User: How can an antibody grip a site where charged arginines lie among aromatic rings and a glycine-rich loop? The target is holo-[acyl-carrier-protein] synthase from Herpetosiphon aurantiacus.

Target sequence: MLVTGVDLIEIDRINQAVSRWGQRFARRVWTEAEWLRCRDSAQSLAARWAAKEAAAKALGVGLKGIGHPACAVAWREIEVANDTQGKPLLRLHGAAQQRANELGIRHWSVSLSHSGDQAIAFVVGMG

Starting Fv: VH: EVQLVQSGAEVKKPGSSVKVSCKASGYTFTYNTIHWVRQAPGQGLEWIGEILVILELTKYNQKFKDRATLTVDKSTSTAYMELSSLRSEDTAVYYCARISLLLPQGYLDVWGQGTLVTVSS VL: DIQMTQSPSSVSASVGDRVTITCKASQSIGINLAWYQQKPGKSPKLLIYKAGNLASGVPSRFSDSGSGTDFTLTISSLQPEDFATYFCQQQNSTPLTFGGGTKVEIK

In silico complex, binder last:
């Protein structure tokens, strides 16, 4: 079984939200590890936002605060980690991981990019 | 387009609470902040607070922090403002208004029609 | 809190007149100011935001100027439909605050 998700977001919208709402916003969206790696890069934060939305689409669920609440997962349950060479990896936790198990998806790949004022994430899951 | 339709006028006694609803039409409800502003008879506009719908985060004017509660119901695209411990000076028209996270202007560009709340013994 | 002081509180003018309304912030707000029009019994309507940006459908006779602490709204040629109360509003910091309003009376 193959699942995919893609999301595109304007970097400035993420930057404005972080600026206006501070740590209350940031702690709801990014893990401590994501924040420590990306806090000085609006582009990197926005790419991880897009990755979380893309992964939720691939799982057929909503994120808490977005979309239909029936299978909502928390933003922090979809984490972008990095391997030893800096390549982004998708890690699922909690309800997000439970949903992946229900779908039989065992392997994930994520690609992040940004150009101009936008960030994009593409997520593939395979079981 | 986006419209905000508020609940009807209310008459309340001092010490009670009121809950005003603000129903949004449109797909973009989630990517808004909903603001609440009141206007006492013959007076200016006073900001009560805001709620960021996507994460349900709130900010309040310090004046109202202990009495106002802002919530949303995303399934009905409805925002709510509850004001407790009402006093006669809370008599006002209460407006909801939005700022879109998706539009660059970032100002209160859509307003509800207002809800008159009268507090009298 | 940033206090917004608006003057005059009212102005009486004829159709075709130039009307100028001023708004002063108690501290710098950069260009983070908006102007609203409110007609009797109606909700406020956004006119101008972020210094010089007219909201959709707002006639070009409306303009503003200023930055920092001192701002003006100008109606270059007053029309009968411009009878209303006008408010400035700062969005530099919370709480959002409004000027006291200027009532424009025609005739």
């Amino acid at each position: 079984m193959l699942v995919t998700g893609v999301d595109l977001i304007e970097i400035d919208r993420i930057n404005q939200a972080v600026s206006r709402w501070g740590q209350r916003f940031a702690r709801r969206v990014w893990t401590e590890a994501e924040w420590l790696r990306c806090r000085d890069s609006a582009q990197s934060l926005a790419a991880r936002w897009a990755a979380k939305e893309a992964a939720a689409k691939a799982l057929g669920v909503g994120l808490k605060g977005i979309g239909h609440p029936a299978c909502a997962v928390a933003w922090r349950e979809i984490e972008v980690a990095n391997d030893t060479q800096g390549k982004p990896l998708l890690r699922l936790h909690g309800a997000a991981q439970q949903r992946a198990n229900e779908l039989g998806i065992r392997h994930w790949s994520v690609s992040l990019s940004h150009s101009g004022d936008q960030a994009i994430a593409f997520v593939v899951g395979m079981g | 387009e986006v419209q905000l339709v508020q609940s009807g006028a209310e008459v309340k006694k001092p010490g009670s609470s009121v809950k005003v609803s603000c129903k949004a039409s449109g797909y973009t409800f989630t990517y808004n902040t909903i603001h609440w502003v009141r206007q006492a008879p013959g007076q200016g506009l006073e900001w009560i607070g805001e709620i960021l719908v996507i994460l349900e985060l709130t900010k309040y004017n310090q004046k109202f922090k202990d009495r106002a509660t802002l919530t949303v119901d995303k399934s009905t695209s409805t925002a709510y403002m509850e004001l407790s411990s009402l006093r006669s000076e809370d008599t006002a028209v209460y407006y909801c208004a939005r700022i879109s996270l998706l539009l660059p202007q970032g100002y209160l560009d859509v307003w509800g029609q207002g809800t008159l709340v009268t507090v009298s013994s | 809190d940033i206090q917004m002081t608006q003057s005059p509180s009212s102005v009486s003018a004829s159709v075709g007149d130039r009307v100028t309304i001023t708004c002063k912030a108690s501290q710098s707000i950069g260009i983070n100011l908006a102007w609203y029009q409110q007609k009797p019994g109606k909700s406020p309507k956004l006119l101008i935001y972020k210094a010089g940006n007219l909201a959709s459908g707002v006639p070009s006779r409306f303009s503003d100027s200023g930055s920092g602490t001192d701002f003006t709204l100008t109606i270059s040629s007053l029309q009968p439909e411009d009878f209303a109360t006008y408010f400035c509003q700062q969005q530099n910091s919370t709480p959002l605050t409004f000027g006291g309003g200027t009532k424009v009376e025609i005739k």

Advisor: It has to accommodate charge and nonpolar surface side by side. Every structure and binding outcome here is computed, not measured. Antibody residues carry HC (heavy chain) or LC (light chain) and are numbered sequentially along each chain; unprefixed residues are the target's.

User: What do HC Y31N and HC L57Q do?

Advisor: They are predicted to weaken binding. At the start, HC Y31 hydrogen-bonds to E53, and HC L57 rests against W21, R24 and F25. Asparagine may fall short and glutamine may be too polar, but the variant cannot be placed reliably enough to tell.

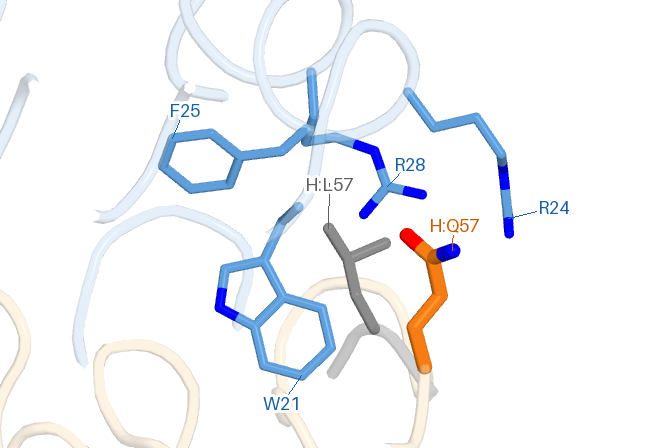
HC L57Q beside W21, R24, F25 and R28, with the old side chain gray, the new orange and target residues blue. Throughout, dashed lines are the polar contacts of just the one model drawn; the text follows the consensus of the predictions, so the two can differ.

User: What about HC T30S with LC T94D?

Advisor: The modelled interface improves greatly, and this becomes the baseline. Both threonines only graze the target. Now HC S30, in CDR-H1, hydrogen-bonds to the G65 backbone, while LC D94, in CDR-L3, forms a salt bridge with R20. Serine may fit the loop more easily, and aspartate complements arginine's charge; either could account for the gain.

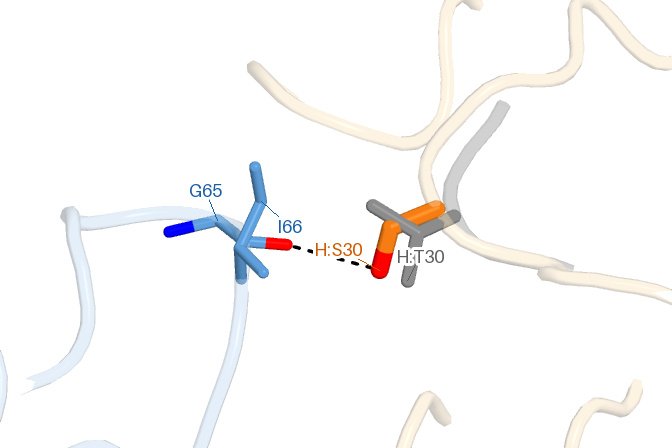
HC T30S beside target G65 and I66.

User: And HC Y31F with LC D94H?

Advisor: These are expected to reduce affinity sharply. Lacking the hydroxyl, HC F31 loses the E53 hydrogen bond and lies against I9, R13 and W49. Histidine, usually neutral, gives up the R20 salt bridge, so two polar links disappear together.

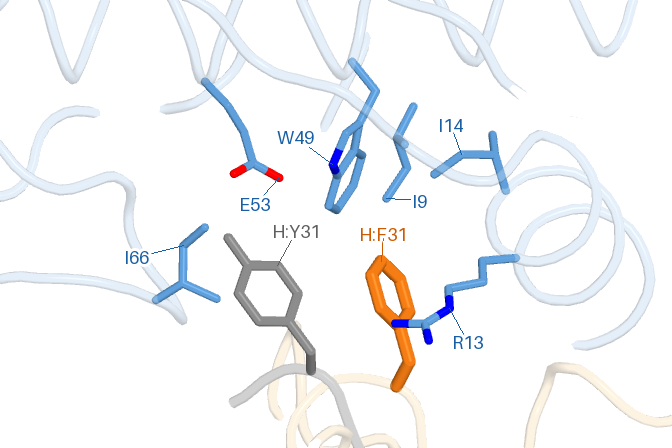
HC Y31F among target I9, R13, W49 and E53.

User: How do HC L52V and HC L103F fare?

Advisor: Binding is predicted to weaken greatly. In the baseline, HC L52 contacts W21 and F25, and HC L103 makes a backbone hydrogen bond to R13. Valine may be too short for those rings, though no dependable pose shows this.

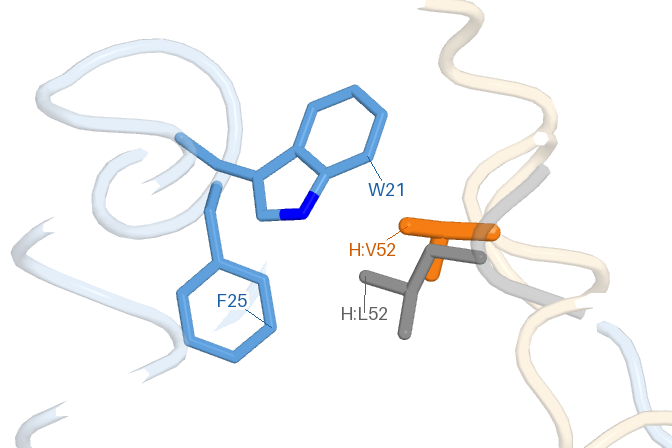
HC L52V beside target W21 and F25.

User: What follows from HC K59F and LC L96N?

Advisor: The modelled interface deteriorates severely. HC K59 lies along R20 and W21 and hydrogen-bonds to the R20 backbone. Phenylalanine cannot donate that bond and meets W21 and R24 instead. LC position 96 only brushes R20 either way.

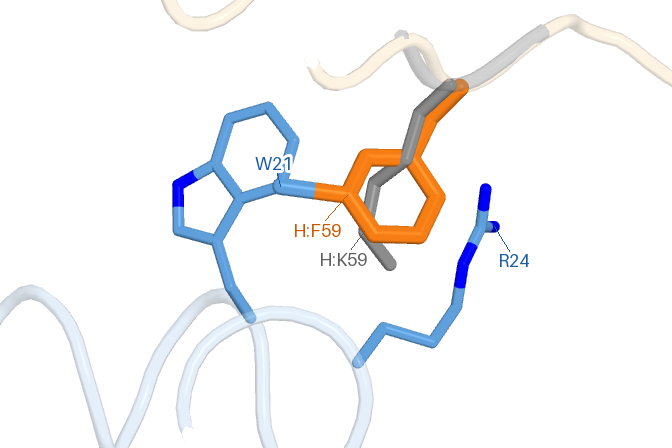
HC K59F near target W21 and R24, with the old binder overlaid on the new pose.

User: Suppose HC Y31F accompanies HC E50N?

Advisor: Expected affinity falls steeply. The E53 hydrogen bond vanishes again, and neutral HC N50 keeps contact with W21 but loses glutamate's salt bridge to R20. Nonpolar contact apparently does not compensate.

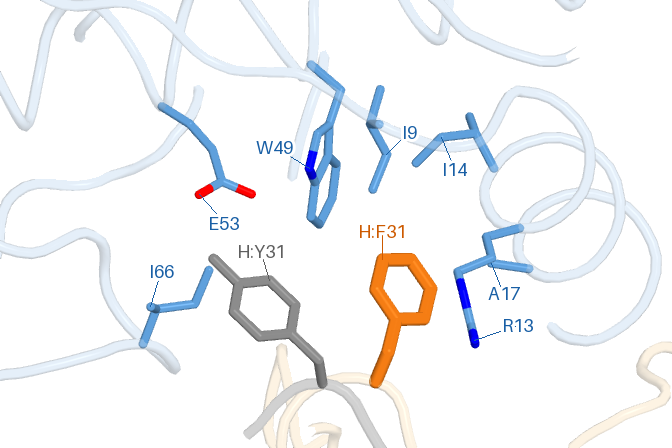
HC Y31F among target R13, I14, W49 and E53.

User: And HC E50Y with LC D94E?

Advisor: This pair is predicted to weaken binding substantially. Both mutations alter salt-bridge partners of R20, one removing a charge and the other lengthening its reach. That may disrupt the pairing, but the variant's placement is uncertain.

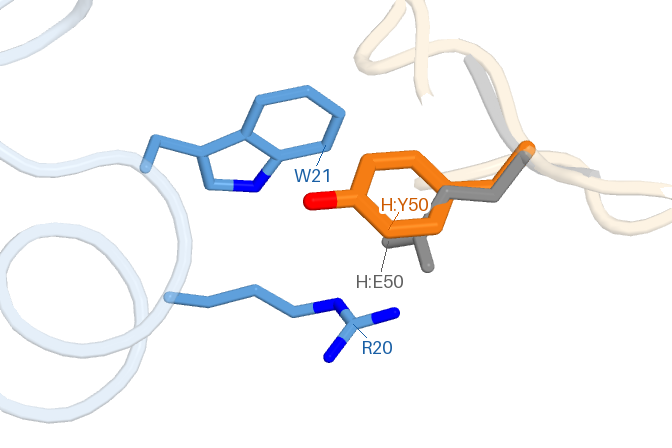
HC E50Y near target R20 and W21, overlaid on the baseline pose.

User: What about HC S100E and HC L101I, in CDR-H3?

Advisor: The modelled interface deteriorates. The backbone hydrogen bond from HC position 100 to R13 is lost, and glutamate hardly reaches that arginine despite its opposite charge. HC position 101 stays in marginal contact.

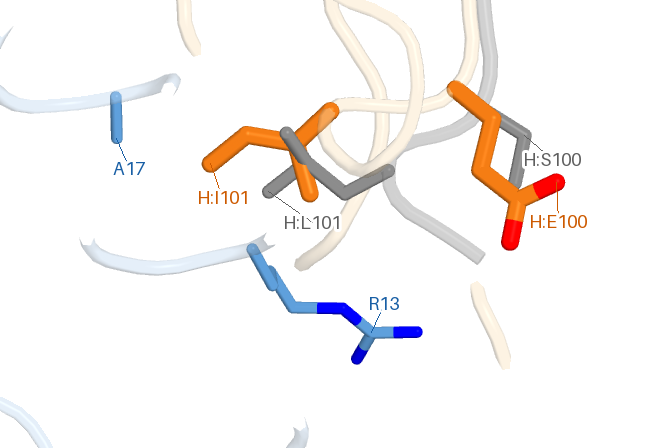
HC S100E and HC L101I near target R13 and A17, with the old binder overlaid on the new pose.

User: How about HC L52Y with HC G106L?

Advisor: They are expected to reduce affinity. Tyrosine adds A17 to the W21 and F25 contacts, and leucine reaches R20. However, HC S30 loses its hydrogen bond and HC E50 its packing against R20, suggesting that the added bulk displaces other contacts.

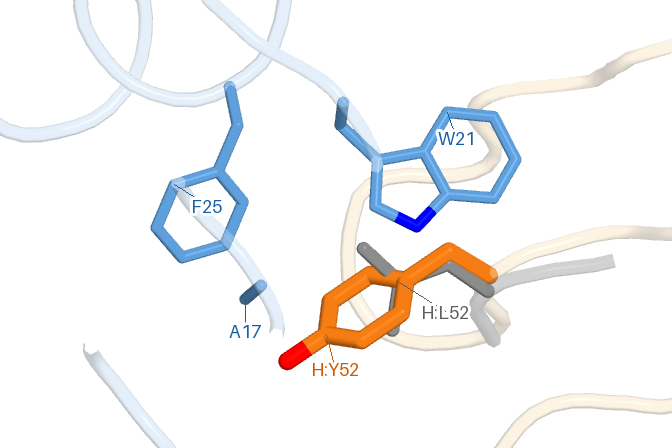
HC L52Y beside target A17, W21 and F25.

User: What do HC L55F and LC L96W do?

Advisor: They are predicted to strengthen binding greatly, and both join the baseline. In CDR-H2, HC F55 keeps F25 and R28 and adds V29 and W75, while LC W96 settles against R20, which leucine only skimmed. Broad rings suit both nonpolar patches and arginine's flat end. Together they seem to outweigh the loss of backbone hydrogen bonds to R24 and R28.

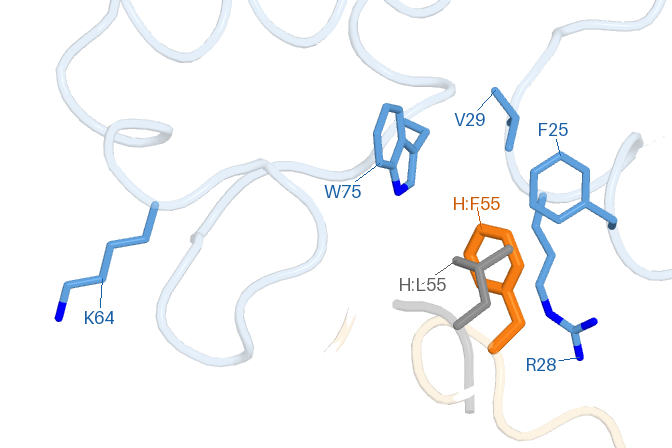
HC L55F among target F25, R28, V29 and W75.

User: And HC K59W with LC K50T?

Advisor: The modelled interface deteriorates markedly. The antibody sits differently, with tryptophan against R24 and R28 rather than lysine's R20 and W21. In CDR-L2, uncharged threonine forfeits a salt bridge to D12.

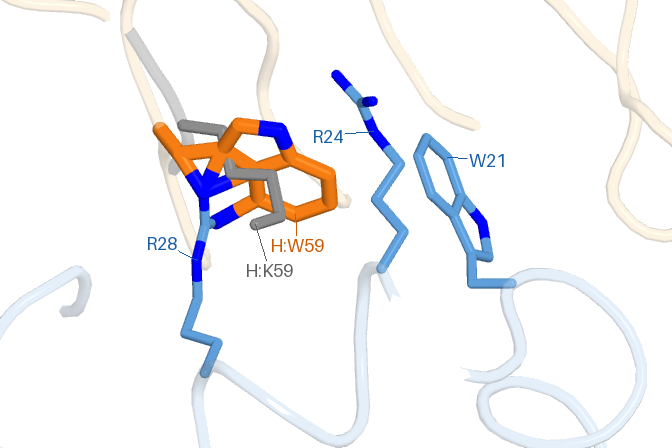
HC K59W near target W21, R24 and R28, with the old binder overlaid on the new pose.

User: What about HC P104K and HC Y107D?

Advisor: Predicted affinity is essentially unchanged, so the baseline stands. Lysine retains proline's E10 contact and forms a salt bridge with D117, but the LC K50 bridge to D12 disappears, perhaps cancelling the gain. HC position 107 has no consistent contact in either form.

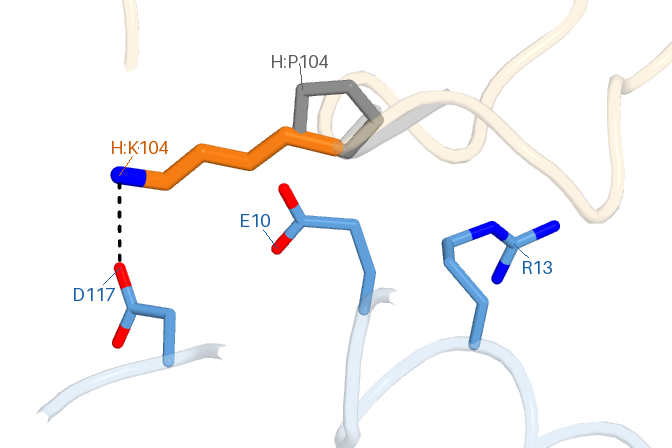
HC P104K beside target E10, R13 and D117.

User: Suppose HC K59W comes with HC L101V?

Advisor: A large reduction in affinity is expected. The pose shifts, and tryptophan meets W21 and R28 but not R20. The shorter valine loses leucine's contacts with R13 and W49. Every aromatic replacement of HC K59 fares poorly, though always alongside another mutation.

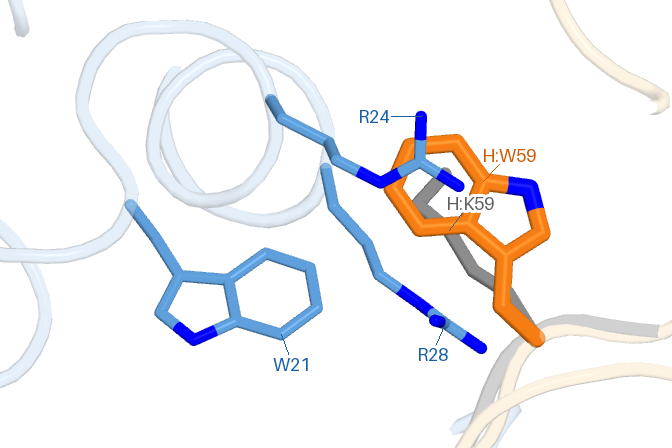
HC K59W beside target W21, R24 and R28, with the old binder superimposed on the new pose.

User: And HC L52I with HC L57K?

Advisor: Binding is predicted to weaken severely. Both leucines cover W21 and F25, where altered branching or a positive charge near R24 may fit badly. Without a trustworthy pose, that remains an inference.

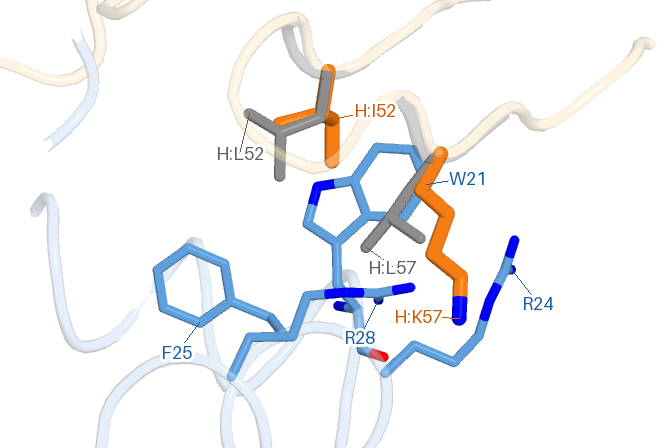
HC L52I and HC L57K near target W21, R24, F25 and R28, overlaid on the baseline pose.

User: Which design ranks highest overall?

Advisor: The variant carrying HC T30S, HC L55F, LC T94D and LC L96W, whose modelled interface is far better than the starting one.

Its sequence: VH: EVQLVQSGAEVKKPGSSVKVSCKASGYTFSYNTIHWVRQAPGQGLEWIGEILVIFELTKYNQKFKDRATLTVDKSTSTAYMELSSLRSEDTAVYYCARISLLLPQGYLDVWGQGTLVTVSS VL: DIQMTQSPSSVSASVGDRVTITCKASQSIGINLAWYQQKPGKSPKLLIYKAGNLASGVPSRFSDSGSGTDFTLTISSLQPEDFATYFCQQQNSDPWTFGGGTKVEIK

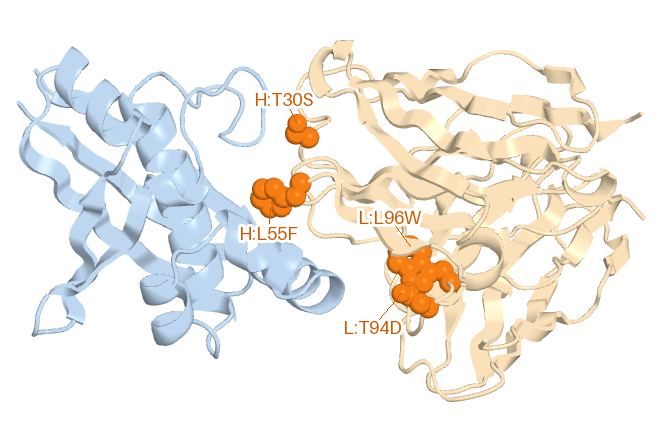
The final complex, with the target pale blue, the binder pale orange and mutated side chains as orange spheres.

User: What does this target want from a binder?

Advisor: The predictions favor surrounding R20 with the acids HC E50 and LC D94, the ring of LC W96 and the slender chain of HC K59. They favor nonpolar cover over W21, F25, V29 and W75, supplied by HC L52, HC F55 and HC L57. They also favor hydroxyls at HC S30, beside the glycine-rich loop, and HC Y31, facing E53, with CDR-H3 keeping its backbone bonds to R13.

They argue against removing those charges or hydroxyls, placing aromatics at HC position 59, reshaping HC L52 or making HC L57 polar. Because the mutations come in pairs, each single-position preference is an inference.